# Residue replacements in a nanobody designed against a Niastella caeni protein

The target is a Fibrobacter succinogenes major paralogous domain-containing protein from Niastella caeni, or possibly one domain of it. Its binding site combines strands and loops that present aromatic, acidic and amide side chains. All structures and binding effects described here are computed, and none is measured.

Target sequence: MLHSNKQAYQLRLLKLLTFIVLGSYCLTACGQNKGAKSNSGDNELTGITMGTQVWAATNLDVVTFRNGDPIPEVKSNEEWEKAGKEGKPAWCYYENDAAKGKTYGRMYNWHAVNDARGLAPKGWHVPSNEEWIALENHVGVPVAGLRLKCDKGWMANGNGENFNNFCIPAGGYRDRNGRFHGASEFIYISGTTEEKDQKTNKLFIWGRGIQFENKDMMRCGLDKEFGLYVRCIKDSL

Starting nanobody (VHH) sequence: QVQLVESGGALVQPGGSLRLSCAASGFTISEYNMRWYRQAPGKEREWVAGMGRKGSQTSYEDSVKGRFTISRDDARNTVYLQMNSLKPEDTAVYYCNVVSENYYWGQGTQVTVSS

Co-folded model of the target and the binder:
Amino acid sequence: MLHSNKQAYQLRLLKLLTFIVLGSYCLTACGQNKGAKSNSGDNELTGITMGTQVWAATNLDVVTFRNGDPIPEVKSNEEWEKAGKEGKPAWCYYENDAAKGKTYGRMYNWHAVNDARGLAPKGWHVPSNEEWIALENHVGVPVAGLRLKCDKGWMANGNGENFNNFCIPAGGYRDRNGRFHGASEFIYISGTTEEKDQKTNKLFIWGRGIQFENKDMMRCGLDKEFGLYVRCIKDSL
Amino acid sequence: QVQLVESGGALVQPGGSLRLSCAASGFTISEYNMRWYRQAPGKEREWVAGMGRKGSQTSYEDSVKGRFTISRDDARNTVYLQMNSLKPEDTAVYYCNVVSENYYWGQGTQVTVSS
């Protein structure tokens, strides 16, 4: 389950790199931001302070890249699989149901997450594995799932504490063949860190999973062709 | 190479009991949440029972609480569903499930409760 992550030593170096890349962006871009969603740059995501980090209050729900180019909506299973194989960015709602998007946000494949045009709105970025780890350390690794899950919408006794209104919903995921799984049961959330699996020689994405049964947050090696939710983190000053 | 193989489905009378087995290979069952689902004719597949990884709690859908018990045998890498006080509405194909990097299912085993 866990892939080789070299040590806390690398974590310290990546924090420094994140700081350098995004230093002043917030001040020059922030004069316009008023909402939870951006299609054209004037709206900013609502932020929640989590220790030294600021995270978006909802899963990402944009339909354009940062430069305004549209991200294709891909509904059919066949076209989803094709987009993944051809390296093309795509988004969808869970079960292609826009009503679900109000609760869950939109799912994106890796090709959208990794697109040089930028998936996250100005002033924000898709979190690295190290940024996820810092959040988990802040809320307590054994209970990060319990703390961060919404207090409703998780099946059985799976509702969380909605700590600081973070509210991760049970949005499921879309597999590489375009099939939807797991609404009310679990969620997969993307990150930007790509790594090679030493045993299979395949590239995977370090993401996160939460399941209704558990209090912890799973560190997951996820398929690049999945549809995954995205929770952005604010750029450093 | 993840495989889940269900067995033990049968025709039983109302009030009867069955024990379903799910033999797992390609992973260690104690490291993952193991679940039973069922699908009645013409209906969506629905969750029935779950057992959390590393000895975390068991859970049950309301209509089966008190009648069904999920358990596991780590040495045999097998999950069980003991079904007691069976009712006609329990008639379904029962599936074992694990969620790891993907959503894995067995082939299912048919349970029919008929007078």

Numbering is sequential along each chain, not by an antibody scheme. In the starting model, binder N33 and R35 in CDR1, Y37 in the framework and R53 in CDR2 make polar contacts with target E185, Q211, E213, N214 and D216. Binder W47 rests against target M155, A156 and F212, while CDR3 meets an aromatic patch of target Y173, H181, F186 and Y188. Each trial is compared with the baseline, the best design up to that point.

## 1. Y to R at position 103

Put simply, Y to R at position 103 is predicted to make the binder hold the target less tightly. This CDR3 tyrosine lies against target H181 and F186 and hydrogen-bonds to E185 and, through its backbone, Y173. The arginine variant has no reliable pose, so its contacts cannot be compared. The baseline stands.

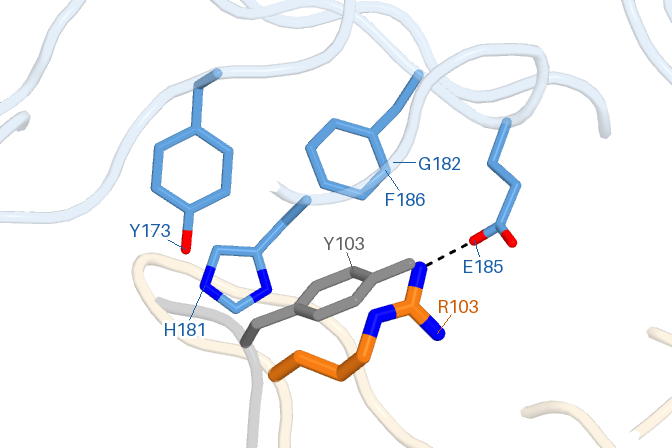
Y to R at position 103 near target Y173, H181, E185 and F186, with the old side chain gray, the new one orange and target residues blue. Throughout, dashed lines are the polar contacts of just the one model drawn; the text goes by what most predictions agree on, which may be fewer bonds.

## 2. S to L at position 56

On this prediction, S to L at position 56 would weaken binding. Either residue at this CDR2 position only grazes target N214, but with leucine, binder R53 stops packing against N214. The larger side chain may therefore disturb its neighbor. Serine stays.

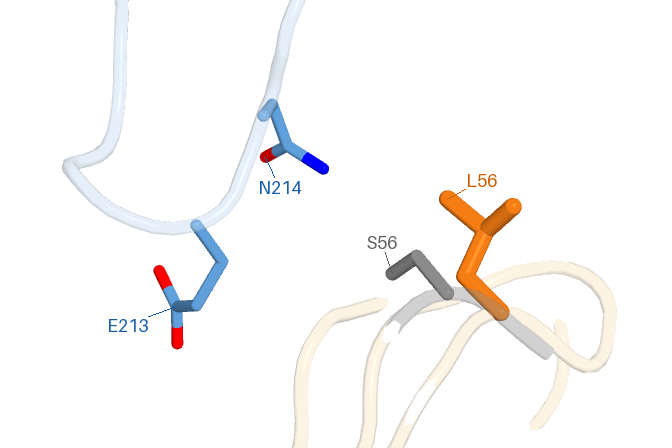
S to L at position 56, with target E213 and N214.

## 3. N to Q at position 33

N to Q at position 33, applied to this binder, yields a far looser predicted complex. The CDR1 asparagine hydrogen-bonds to target Q211, E213 and N214, whereas the variant cannot be placed with confidence. Glutamine carries the same amide one carbon farther out, which suggests that this network depends on exact reach. Asparagine stays.

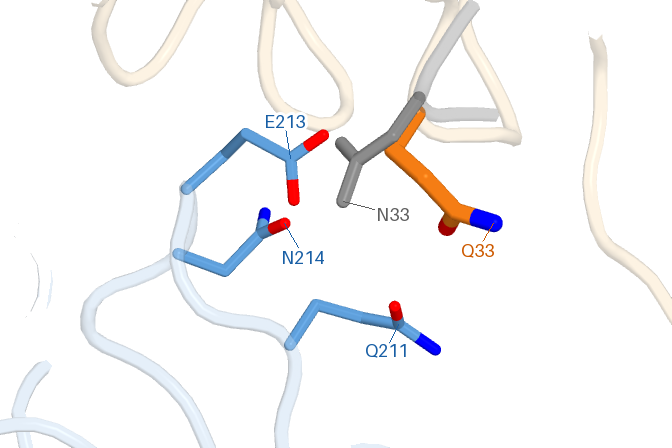
N to Q at position 33, with target Q211, E213 and N214.

## 4. S to P at position 100 and Y to F at position 103

Relative to the baseline, S to P at position 100 with Y to F at position 103 is predicted to strongly disfavor complex formation. Proline may distort the CDR3 backbone where S100 hydrogen-bonds to target Y188, and phenylalanine lacks the hydroxyl that reaches target E185. The variant's pose is uncertain, and the two effects cannot be separated. Neither replacement is kept.

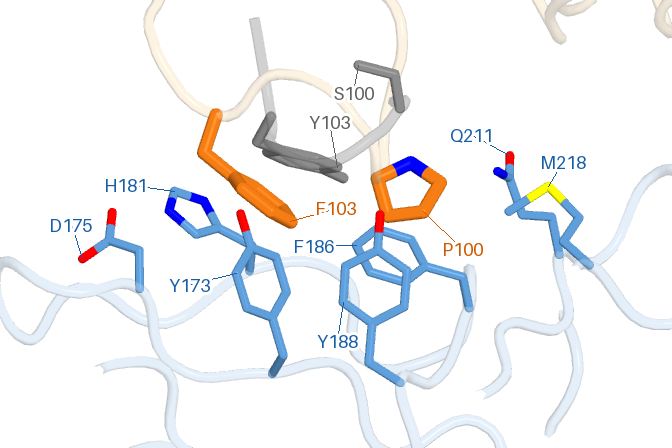
S to P at position 100 and Y to F at position 103, laid onto the earlier pose, with target Y173, H181, F186 and Y188.

## 5. V to I at position 99

The net result of V to I at position 99 is essentially unchanged predicted binding. Both branched hydrophobic side chains pack from CDR3 against target F186, so the extra carbon appears to be tolerated without benefit. The baseline keeps valine.

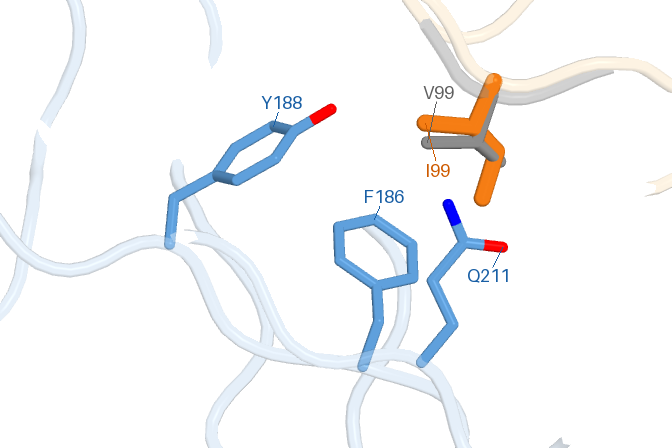
V to I at position 99, with target F186, Y188 and Q211.

## 6. Y to H at position 103

As for Y to H at position 103, the variant is expected to bind far more loosely. Histidine offers a smaller, more polar ring where tyrosine meets target H181, E185 and F186. No dependable pose emerges to show what causes the loss, and the replacement is dropped.

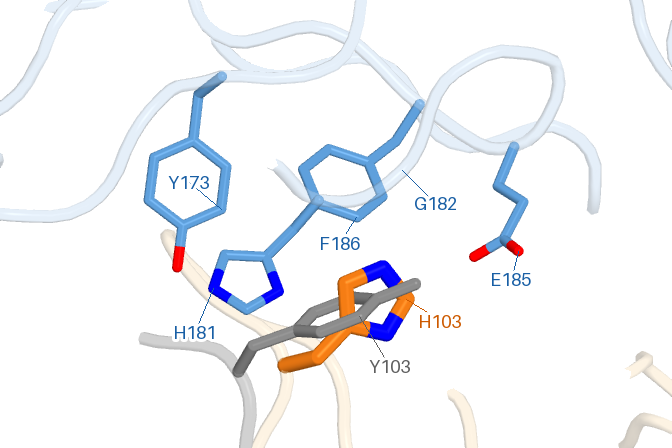
Y to H at position 103, laid onto the earlier pose, with target Y173, H181, E185 and F186.

## 7. G to P at position 52 and N to G at position 102

In short, G to P at position 52 with N to G at position 102 tightens predicted binding. In CDR2, glycine has no steady target contact, whereas proline rests against target E213 and may also stiffen the loop. In CDR3, the asparagine's hydrogen bond to target Y173 gives way to glancing contact with Y173 and Y188. Binder R53 also loses its packing against target M218. Neither replacement can be credited alone, and both enter the baseline.

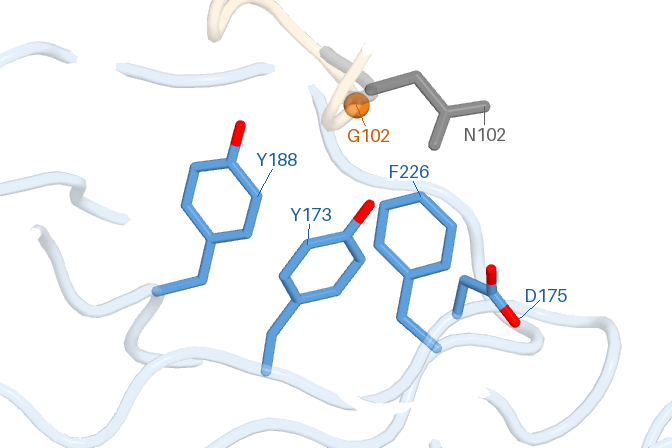
N to G at position 102, with target Y173, D175, Y188 and F226.

## 8. G to F at position 102

By this calculation, G to F at position 102 would make binding weaker. The CDR3 glycine brushes target Y173 and Y188, but phenylalanine finds no steady partner. The pose shifts, binder Y32 leaves target M218, and binder Y103 loses its backbone hydrogen bond to target Y173. The ring may be too bulky for the earlier arrangement. Glycine stays.

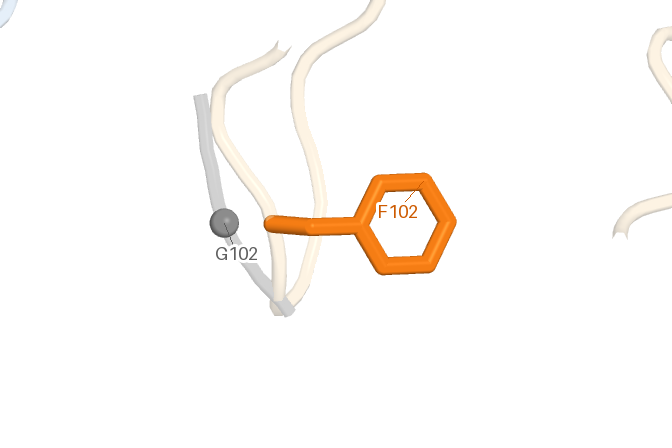
G to F at position 102, with the old binder laid onto the new pose and no target residue close enough to draw.

## 9. S to M at position 100 and Y to H at position 103

Applied together, S to M at position 100 and Y to H at position 103 yield a much weaker binder in the model. Methionine preserves the CDR3 backbone hydrogen bond to target Y188. Histidine still meets target F186 but gives up the tyrosine's contacts with Y173, H181 and E185. Elsewhere, binder R53 regains target M218 as binder Y32 loses it, and binder R35 stops packing against target F212. Trial 6 makes histidine the likelier cause, although methionine is not tested alone. Both are discarded.

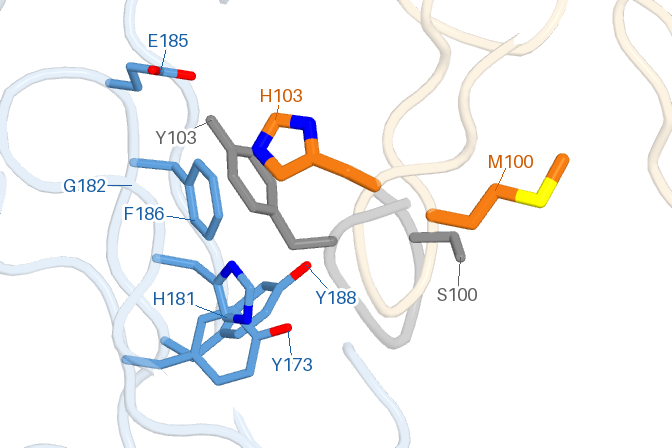
S to M at position 100 and Y to H at position 103, with target Y173, H181, E185, F186 and Y188.

## 10. N to Y at position 33 and R to K at position 35

Compared with the baseline, N to Y at position 33 with R to K at position 35 makes the modelled complex far less favorable. In CDR1, N33 hydrogen-bonds to target Q211, E213 and N214, while R35 forms salt bridges with target E185 and E213 and a hydrogen bond to Q211. Tyrosine may crowd this network, and lysine keeps the charge without arginine's broad hydrogen-bonding group. No trustworthy pose is available to check either idea, and neither replacement is kept.

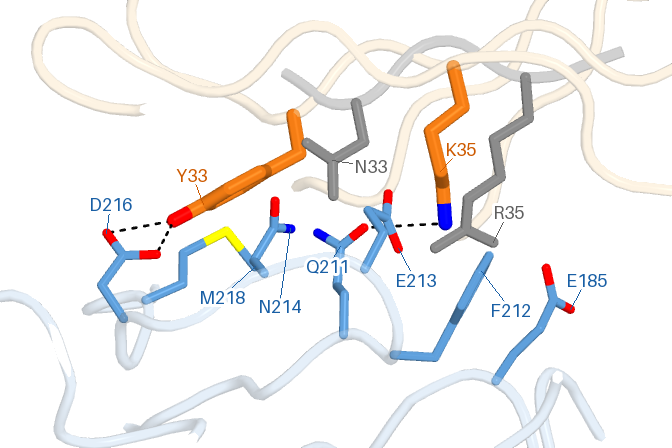
N to Y at position 33 and R to K at position 35, with target E185, Q211, F212, E213 and N214.

## 11. Y to T at position 32

The overall result of Y to T at position 32 is improved predicted binding. The CDR1 tyrosine lies against target M218, whereas threonine makes no lasting target contact. Binder R53 now packs against M218, and binder E101 gains packing with target C220 and a hydrogen bond to the backbone of G221. Removing the ring plausibly lets these residues settle closer. Threonine joins the baseline.

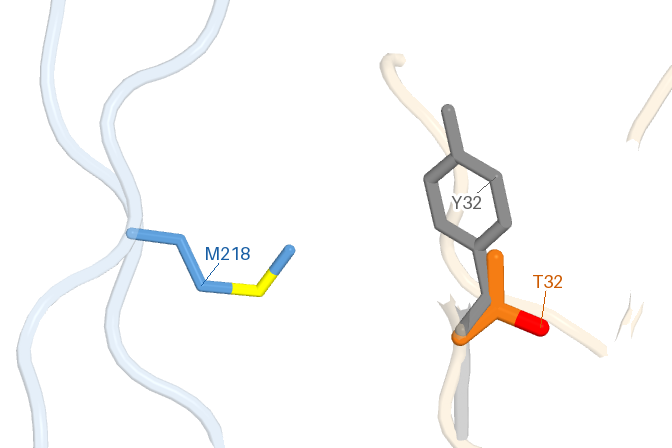
Y to T at position 32, with target M218.

## 12. Y to P at position 103

With Y to P at position 103, the binder is predicted to hold the target far more loosely. Proline still touches target Y173 and H181 but loses the backbone hydrogen bond to Y173 and the contacts with E185 and F186. Binder E101 also loses its new contacts with target C220 and G221, suggesting that proline's constrained backbone disturbs CDR3 more widely. The baseline is unchanged.

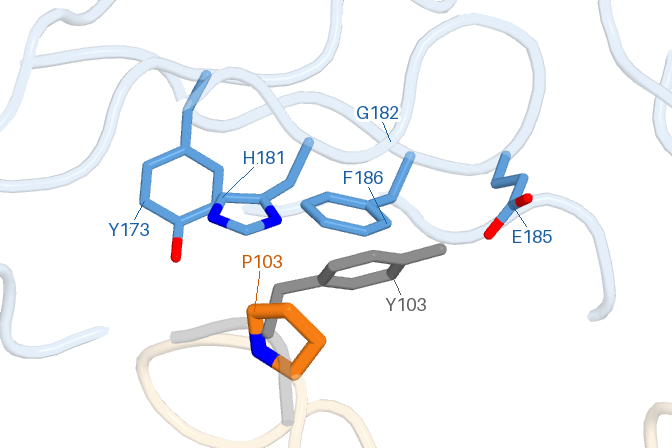
Y to P at position 103, with target Y173, H181, E185 and F186.

## 13. E to G at position 101 and Y to P at position 103

Simply stated, E to G at position 101 with Y to P at position 103 greatly loosens computed binding. Glycine keeps the CDR3 backbone hydrogen bond to target Y188 but lacks the glutamate's contacts with C220 and G221, and proline again only packs against target Y173 and H181. The pose shifts, and binder G102 loses a backbone hydrogen bond to target Y188. Proline alone is already very costly, so glycine's share is unclear. Neither is kept.

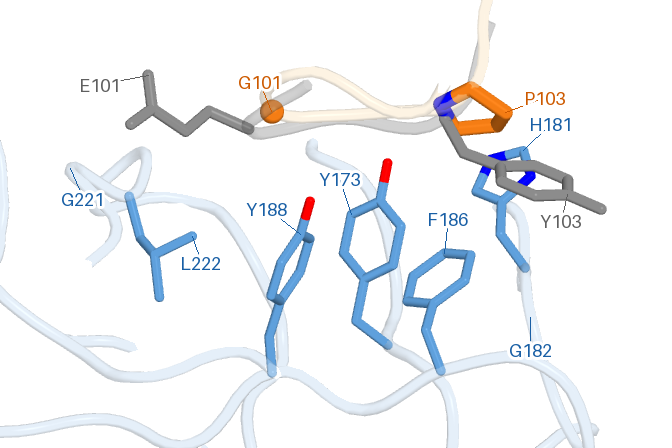
E to G at position 101 and Y to P at position 103, with target Y173, H181, Y188 and G221.

## 14. Y to F at position 103

According to the model, Y to F at position 103 would weaken binding. Phenylalanine retains the packing against target Y173, H181 and F186 and the backbone hydrogen bond to Y173. The only contact lost is the hydroxyl's hydrogen bond to target E185, though that does not establish the cause. The replacement is dropped.

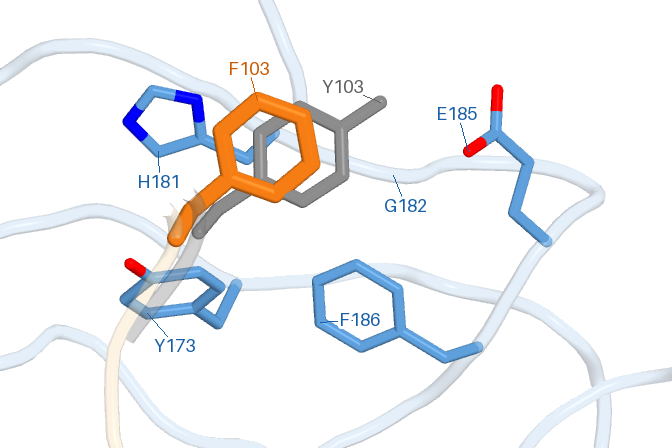
Y to F at position 103, with target Y173, H181, E185 and F186.

## 15. Y to S at position 103

Y to S at position 103, applied to the baseline, yields a tighter predicted binder. Serine keeps the backbone hydrogen bond to target Y173 and the packing against Y173 and H181, while giving up E185 and F186. Neither the ring nor the bond to E185 therefore appears essential. A small polar residue may let CDR3 sit more comfortably, but the contacts do not explain the gain. Serine is carried forward.

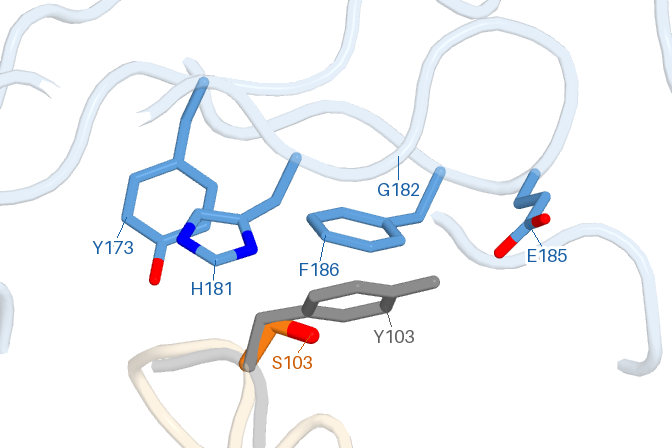
Y to S at position 103, with target Y173, H181, E185 and F186.

## 16. S to R at position 100

Relative to the baseline, S to R at position 100 leaves predicted complex formation about the same. In this design, either CDR3 residue makes only marginal contact with target Y188, so the added length and charge seem to find no partner. Serine stays.

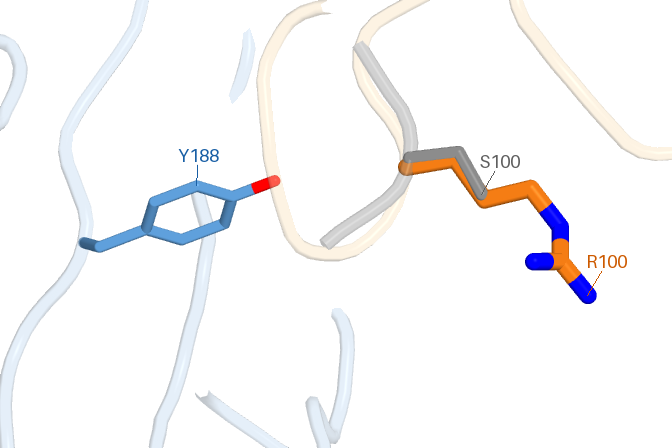
S to R at position 100, with target Y188.

## The best design and what the target favors

The best design comes from trial 15 and carries Y to T at position 32, G to P at position 52, N to G at position 102 and Y to S at position 103. It is predicted to bind far better than the starting nanobody, and its interface is modelled with confidence.

Final sequence: QVQLVESGGALVQPGGSLRLSCAASGFTISETNMRWYRQAPGKEREWVAGMPRKGSQTSYEDSVKGRFTISRDDARNTVYLQMNSLKPEDTAVYYCNVVSEGSYWGQGTQVTVSS

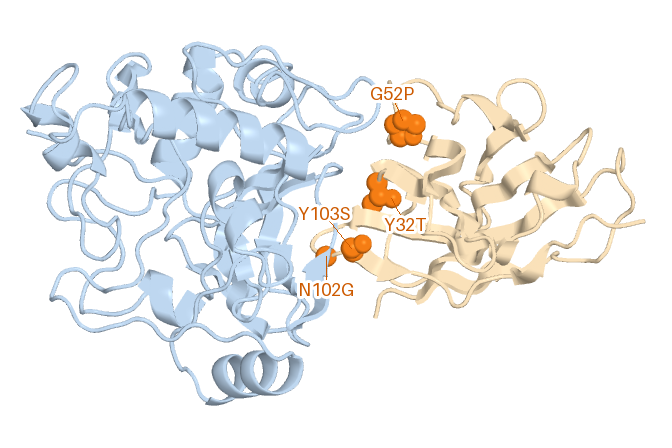
The whole final complex, with the target pale blue, the binder pale orange and side chains that differ from the start as orange spheres.

The predictions favor a precise polar core on the binder: a short amide at position 33 for target Q211, E213 and N214, and arginine at 35 between target E185 and E213. Around it, binder Y37 hydrogen-bonds to target E185, binder W47 covers target M155 and F212, and binder R53 pairs with target D216, although these three binder positions are not varied. Threonine is preferred over tyrosine at 32, and proline at 52 is favored jointly with glycine at 102.

In CDR3, the models favor a branched hydrophobic residue at 99 against target F186, glutamate at 101 reaching target C220 to L222, and small residues at 102 and 103 whose backbones hydrogen-bond to target Y188 and Y173. Position 100 accepts serine or arginine. The predictions argue against lengthening residue 33, placing leucine at 56 or phenylalanine at 102, and using arginine, phenylalanine or especially histidine or proline at 103.